# Nanobody design review: a predicted ester cyclase from Actinomycetes

The starting design was a nanobody modelled against helices and loops of a predicted ester cyclase from Actinomycetes.

Target: MSNKTVARRILDEGFSQGNADVLDEVMSEDFVNHNAPPGMDTSREGVKSVILIERQGFPDLKVNIINEFEDGEYVIQHVELTGTHKGVVFGAEPTGRTISWNEIHIARVRDGRVSDHWACNDLHVLMMQLGKMAPPDTSAFRRAPAAS

Starting binder: EVQLVESGGGVVQPGRSLRLSCAASGFDIEYLSMHWVRQAPGKGLEWIGNIQVLGKKNYNPSLKSLVTISRDDSTNTLYLQMNSLRAEDTAIYYCARQADYGVPPEYYLKALDYWGKGTLVTVSS

The predicted pose of the binder on its target:
Amino acid sequence: MSNKTVARRILDEGFSQGNADVLDEVMSEDFVNHNAPPGMDTSREGVKSVILIERQGFPDLKVNIINEFEDGEYVIQHVELTGTHKGVVFGAEPTGRTISWNEIHIARVRDGRVSDHWACNDLHVLMMQLGKMAPPDTSAFRRAPAAS
Amino acid sequence: EVQLVESGGGVVQPGRSLRLSCAASGFDIEYLSMHWVRQAPGKGLEWIGNIQVLGKKNYNPSLKSLVTISRDDSTNTLYLQMNSLRAEDTAIYYCARQADYGVPPEYYLKALDYWGKGTLVTVSS
Repeated sequence: MSNKTVARRILDEGFSQGNADVLDEVMSEDFVNHNAPPGMDTSREGVKSVILIERQGFPDLKVNIINEFEDGEYVIQHVELTGTHKGVVFGAEPTGRTISWNEIHIARVRDGRVSDHWACNDLHVLMMQLGKMAPPDTSAFRRAPAAS
Repeated sequence: EVQLVESGGGVVQPGRSLRLSCAASGFDIEYLSMHWVRQAPGKGLEWIGNIQVLGKKNYNPSLKSLVTISRDDSTNTLYLQMNSLRAEDTAIYYCARQADYGVPPEYYLKALDYWGKGTLVTVSS
């Protein structure tokens, strides 16, 4: 079983299907989430909490892999998350909007189980879509108009 | 439509126990962190503790031996059990909701978006 296959089960069965108990199978007992949300448990139980919270907020949450890489023990997953905002999550009452944002996840797989996780999430894009943040002024970064 | 209603307060003798309830509506408490906070007369807000999504509990170290937080997901109700009550535990007790799960503990009080009106506990001398 490839390291990619092990890491994908977290996204597919856990997040996209809502089976948080899959983490007991695919994560080691000593698993550490190095980028756990502040104030949240860094163990498997913390990731189960994130699954439950996010699926309550977005009952149709789906994680789509854009790019996936494997280098030794490490799997990198560049993903898009989509969902319809129907429950309170990320400090926002339901807006009814369909939203989309990107995340990058790094999983270390040892002995067929994920032992360590890191992540970087596009929270600014997420927060703008939830109405919690104004769009940034990006005028300084915009390119000159080009032929479309 | 979010509502938190505390109950169970009243006058109680020192050394006794008391259980406070917080009935929540408009959301499911099992999917958010829920907190208890108190305010003694003439004092600032004091964080008591919380219960997180999978039932993990955290307590103010100075109150840890005196309190237990629990919840009943089927009735959408949060509880605070207080034991060996002292006159200094006289306060208004609030339940409050944390809607954002990425909050460092030192910022909990600022991150609570909905509060009940509170229930008064008076520990009579």

Numbering runs sequentially along each chain, not by an antibody scheme. Nothing was measured experimentally; all structures and binding effects are computational predictions.

In CDR1, Y31 lay against target L52 and Q56, and binder L32 against target V88. CDR2 rested V53 and L54 on the target helix around L52, while binder K56 formed a salt bridge with target D41. In CDR3, R97 paired with target E93, the A99 backbone hydrogen-bonded to target G91, and Y101 nestled among target P37, M40, V50, I53 and F90, hydrogen-bonding to E54.

Each design was compared with the incumbent, the best so far.

## Q52F+G55D+G102F+Y108W

Were the binder to take on Q52F+G55D+G102F+Y108W, the predicted result would be improved binding. Position 52 traded a hydrogen bond to the target's G39 backbone for packing against M40 and I53. Where glycine had only grazed the target, F102 reached its P37, F90, L123 and M127. W108 settled against target G39, D55 made no lasting contact, and V103 lost its backbone bond to target P38.

Covering more hydrophobic surface plausibly helped, though no replacement was isolated. All four were carried forward.

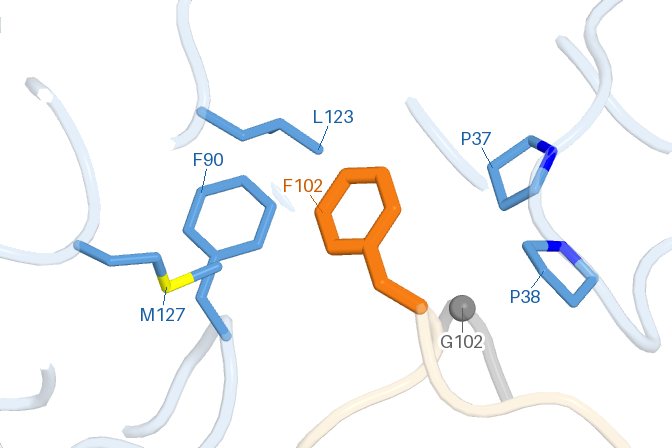
G102F with target P37, P38, F90, L123 and M127, the old side chain in gray, the new in orange and the target in blue. Each close-up shows one of several predicted models, with close polar atoms joined by dashes; a bond that most other predictions lack is treated as absent in the text.

## Y31R+D100N

Following Y31R+D100N, the complex showed severely impaired predicted binding. Y31 had leaned on target L52 and Q56, and D100 on target F90. Arginine may have been a poor substitute for the aromatic ring, but no reliable pose emerged to show this. The incumbent stayed.

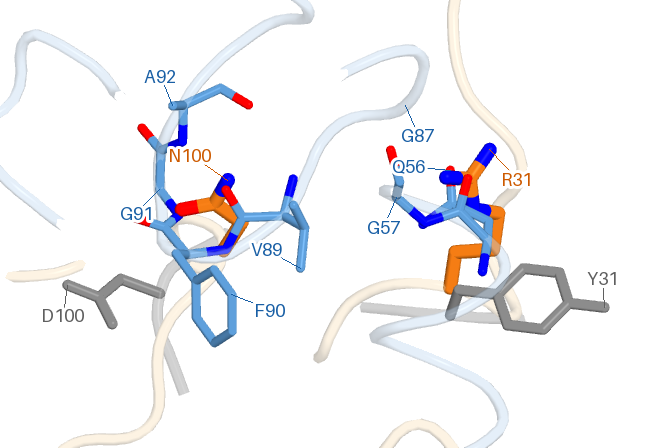
Y31R+D100N overlaid on the earlier pose, with target Q56, V89, F90 and G91.

## F52M+A99W+F102Y+P104Y

The F52M+A99W+F102Y+P104Y variant showed far poorer computed binding and was dropped. It altered both newly gained phenylalanines, enlarged the alanine whose backbone bonded to target F90 and G91, and removed the proline lying against target P38. The binder could not be placed with confidence, so the cause remained unresolved.

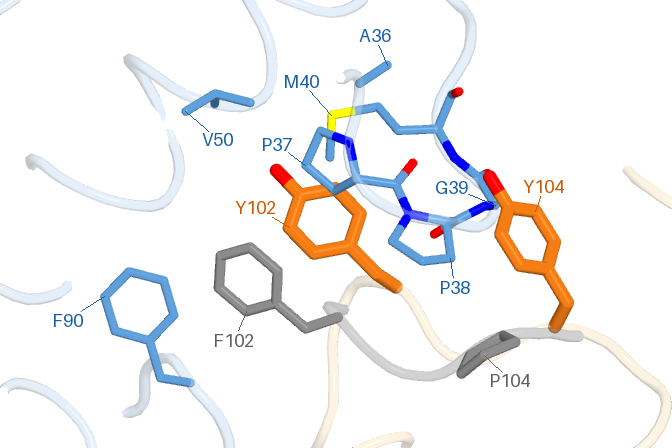
F102Y+P104Y overlaid on the earlier pose, with target P37, P38, M40 and F90.

## Y31F+L32Q+D55G+W108Y

Y31F+L32Q+D55G+W108Y likely made the nanobody a looser binder than the incumbent. F31 still met target L52 and Q56, and Q32 kept target V88 while adding a hydrogen bond to its backbone. Position 55 remained free, but Y108 only skimmed target G39. Lost tryptophan packing, or the cost of stripping water from glutamine, may have outweighed the new bond. None was kept.

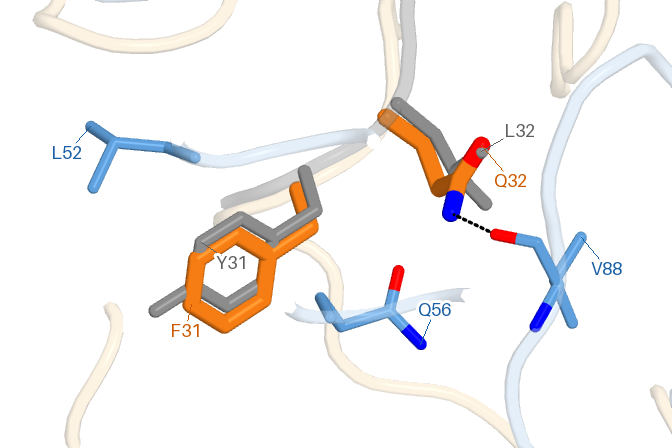
Y31F+L32Q with target L52, Q56 and V88.

## F52Y+A99L+V103L+P104S

With F52Y+A99L+V103L+P104S applied, binding was predicted to go down sharply. In the incumbent, which was retained, F52 covered target M40 and I53, A99 bonded to the target's F90–G91 backbone, and V103 and P104 lay by target P38. Added polarity at 52 or bulk at 99 could have interfered, but the variant gave no dependable pose.

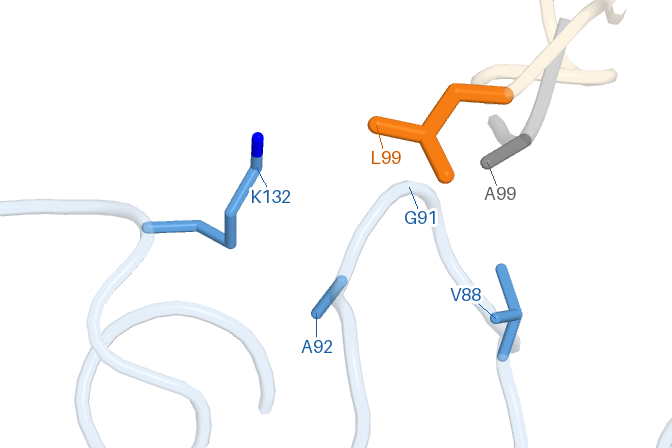
A99L with target V88, G91, A92 and K132.

## L32K+A99K

Were the binder to adopt L32K+A99K, the expected result would be a large loss of binding. Both positions had faced the uncharged stretch of target loop from V88 to G91, where long, charged lysines were probably hard to accommodate. The new contacts could not be established, and the pair was discarded.

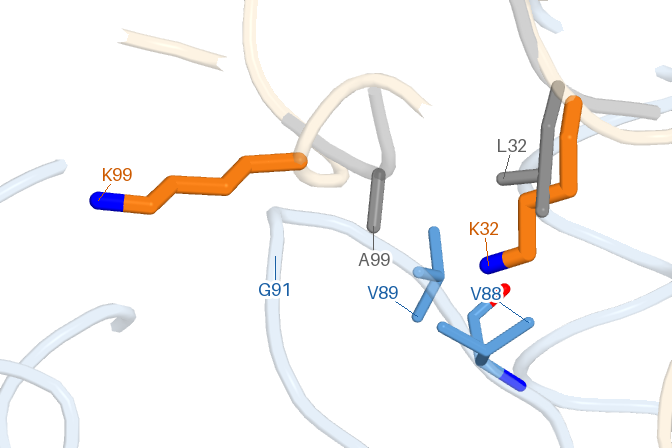
L32K+A99K overlaid on the earlier pose, with target V88, V89 and G91.

## D100N+Y107D

Following D100N+Y107D, the modelled complex showed improved binding, and this design became the incumbent. N100 lay against target F90 as aspartate had, position 107 had no persistent contact before or after, and binder L54 lost touch with target S49.

A neutral amide may suit the aromatic neighbour better than a carboxylate, though the contacts did not explain the gain. In hindsight, Y31R became the likelier culprit in Y31R+D100N.

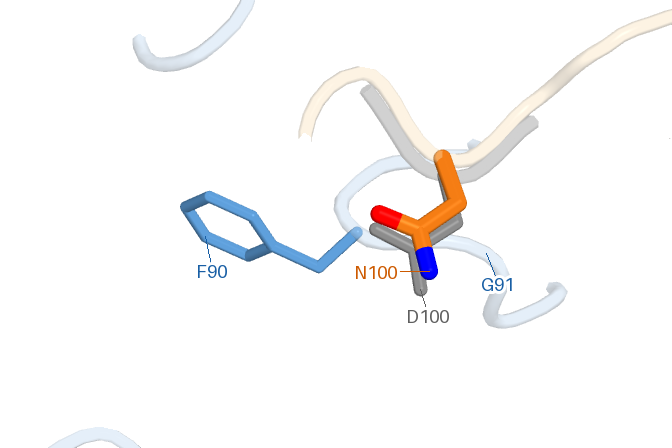
D100N with target F90 and G91.

## Y31F+V53T

The Y31F+V53T variant showed much poorer predicted binding and was set aside. V53 had sat against target S49, L52 and I53, so threonine would bring a hydroxyl to a largely nonpolar patch. F31 had earlier preserved tyrosine's contacts, casting suspicion on V53T. However, the pose was uncertain, and both designs containing Y31F had lost ground.

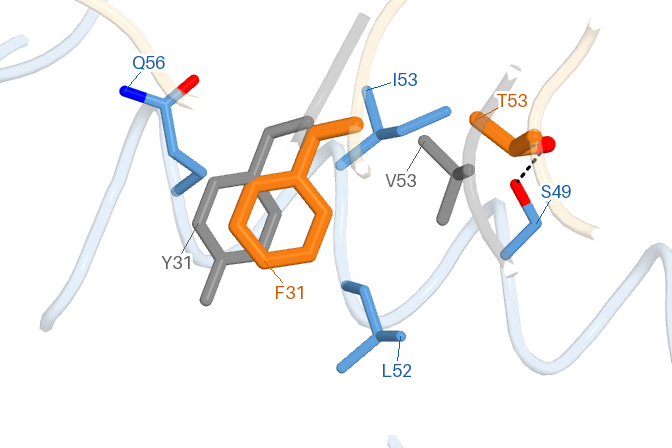
Y31F+V53T with target S49, L52, I53 and Q56.

## A99N

A99N likely made the nanobody a far looser binder than the incumbent, and alanine was retained. No trustworthy pose was found. A99 had bonded backbone to backbone with target G91, a close approach that may leave room for little beyond a methyl group. That inference also fitted the designs carrying tryptophan, leucine or lysine there.

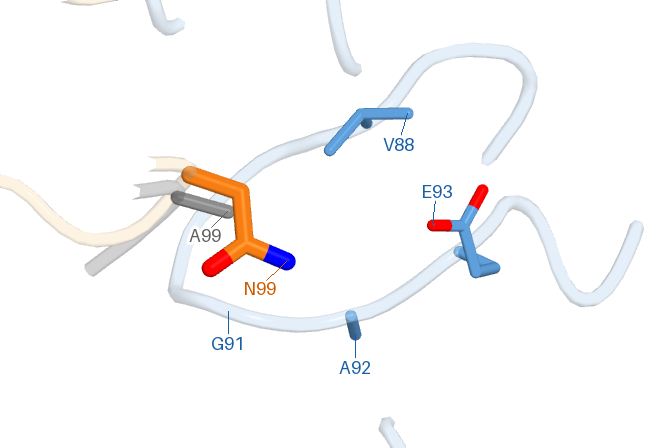
A99N with target V88, G91, A92 and E93.

## F52Y

With F52Y applied, binding was computed to fall steeply. Tyrosine kept target M40 and gained a hydrogen bond to the target's D41 backbone, but lost I53. Elsewhere, binder A99 gained a backbone bond to target F90, while binder F102 lost target M127. Accommodating the hydroxyl apparently cost more in hydrophobic packing than the bonds repaid. Phenylalanine stayed.

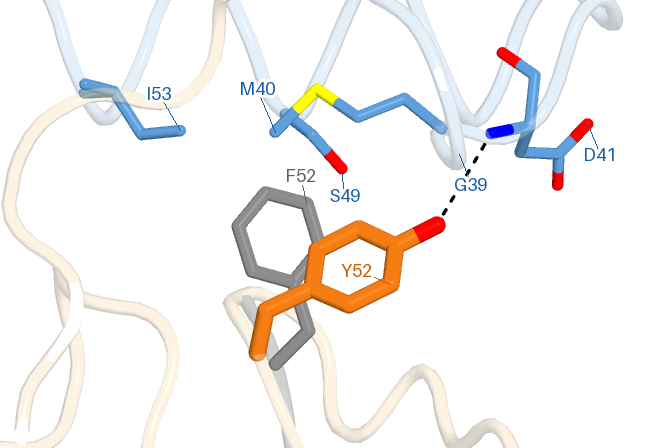
F52Y with target G39, M40, D41, S49 and I53.

## F102V

Were the binder to take on F102V, the predicted result would be a major loss of binding. The ring had spanned target P37, F90, L123 and M127. Valine, although hydrophobic, was probably too short to do the same, but its placement remained uncertain. The incumbent stood.

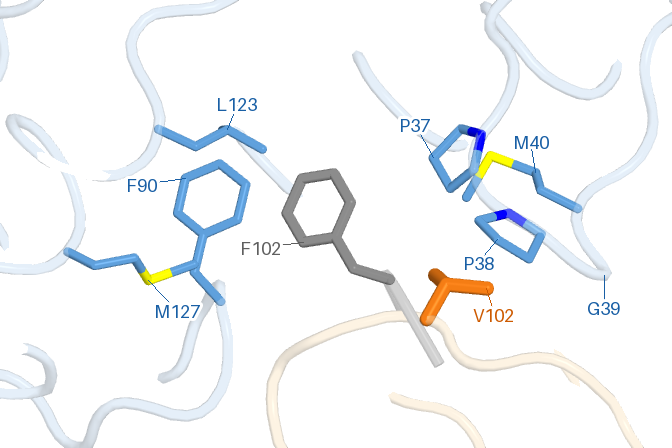
F102V overlaid on the earlier pose, with target P37, F90, L123 and M127.

## L54I+Y101A

Following L54I+Y101A, the complex showed greatly impaired computed binding, and neither replacement was kept. I54 preserved contact with target K48 and L52 and added S49. A101 retained only target I53, giving up P37, M40, F90 and the hydrogen bond to E54. Binder F102 picked up target M40 and I53 at the expense of L123, while binder Y31 and F52 also shed contacts. Removing the tyrosine seemed the main cause, though it was not tested alone.

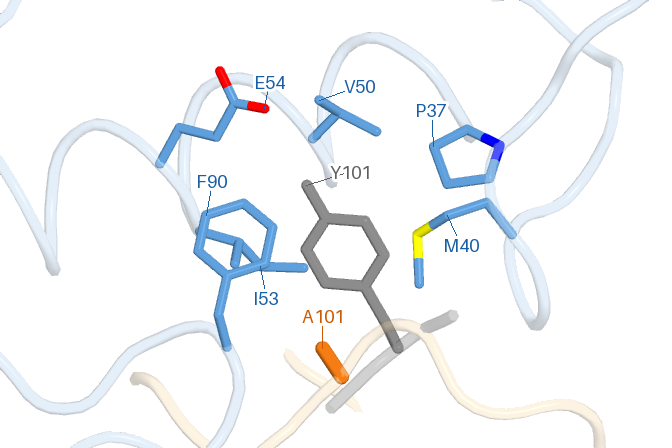
Y101A with target P37, M40, V50, I53, E54 and F90.

## Q98N

The Q98N variant showed better predicted binding and became the incumbent. Neither residue at this CDR3 position engaged the target steadily. However, binder A99 gained a backbone hydrogen bond to target F90, and binder Y101 recovered contact with target V50, lost in the first design. The shorter side chain may have helped the loop settle.

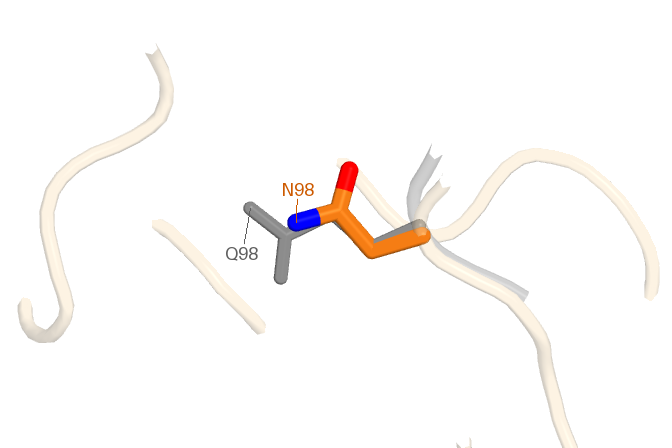
Q98N, with no target residue near enough to be drawn.

## F27L+Y31L+F102Y+Y114R

F27L+Y31L+F102Y+Y114R likely made the nanobody a much looser binder, and the incumbent remained. F27 and Y114 had only brushed target V88 and E93, respectively, whereas the binder's Y31 and F102 rings were well engaged. Losing the ring at 31 or adding a hydroxyl at 102 therefore seemed the likelier cause, with no reliable pose to confirm either.

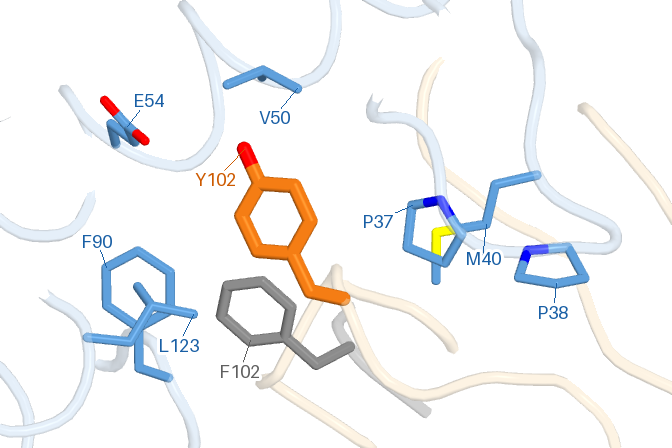
F102Y with target P37, M40, E54, F90 and L123.

## P105I

With P105I applied, binding was expected to stay roughly flat. This CDR3 proline had made only glancing contact with target P38, and isoleucine found no steady partner, suggesting a peripheral position. Binder L32 lost its contact with target V88 at no evident cost. The replacement was not carried forward.

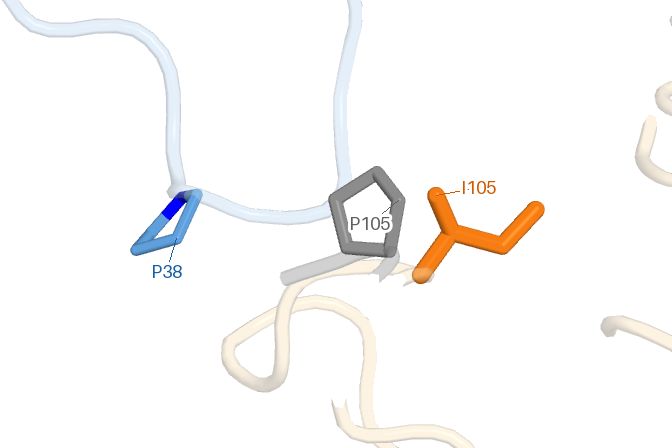
P105I with target P38.

## The final design

The best design was the one obtained with Q98N. It carried Q52F+G55D+Q98N+D100N+G102F+Y107D+Y108W, had a confidently modelled interface, and was predicted to bind far better than the start.

Final binder: EVQLVESGGGVVQPGRSLRLSCAASGFDIEYLSMHWVRQAPGKGLEWIGNIFVLDKKNYNPSLKSLVTISRDDSTNTLYLQMNSLRAEDTAIYYCARNANYFVPPEDWLKALDYWGKGTLVTVSS

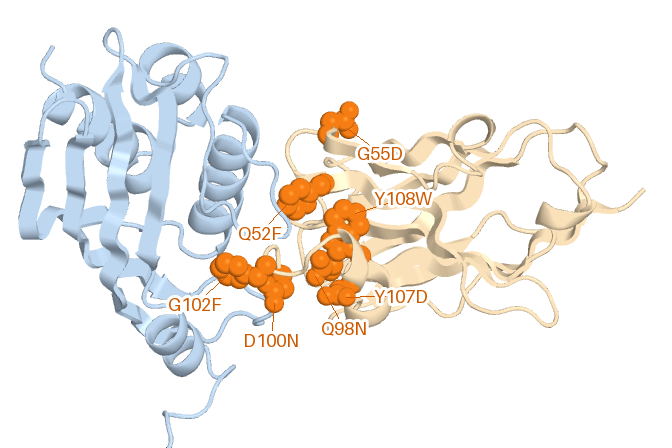
The whole final complex, with the target in pale blue, the binder in pale orange and side chains that differ from the start as orange spheres.

## What this target wants from a binder

The predictions favored an aromatic core on the binder: F52 against target M40 and I53, F102 across target P37, F90, L123 and M127, and Y101 filling a nonpolar site while hydrogen-bonding to target E54. They also favored a small alanine at binder position 99, its backbone paired with target F90 and G91. Asparagine suited the flanking positions, with direct evidence at 98 and only joint evidence at 100.

Around that core, the best design kept Y31, V53 and L54 on the target helix, L32 on target V88, and salt bridges from K56 and R97 to target D41 and E93, although those bridges were never varied.

The predictions argued against a hydroxyl at binder position 52, a larger side chain at 99 and a short one at 102. Less directly, they disfavored removing the rings at 31 and 101, tyrosine at 102, and polar residues at 32 and 53. On this surface, designs that gained a hydrogen bond at a replaced side chain while giving up packing were predicted to bind less well.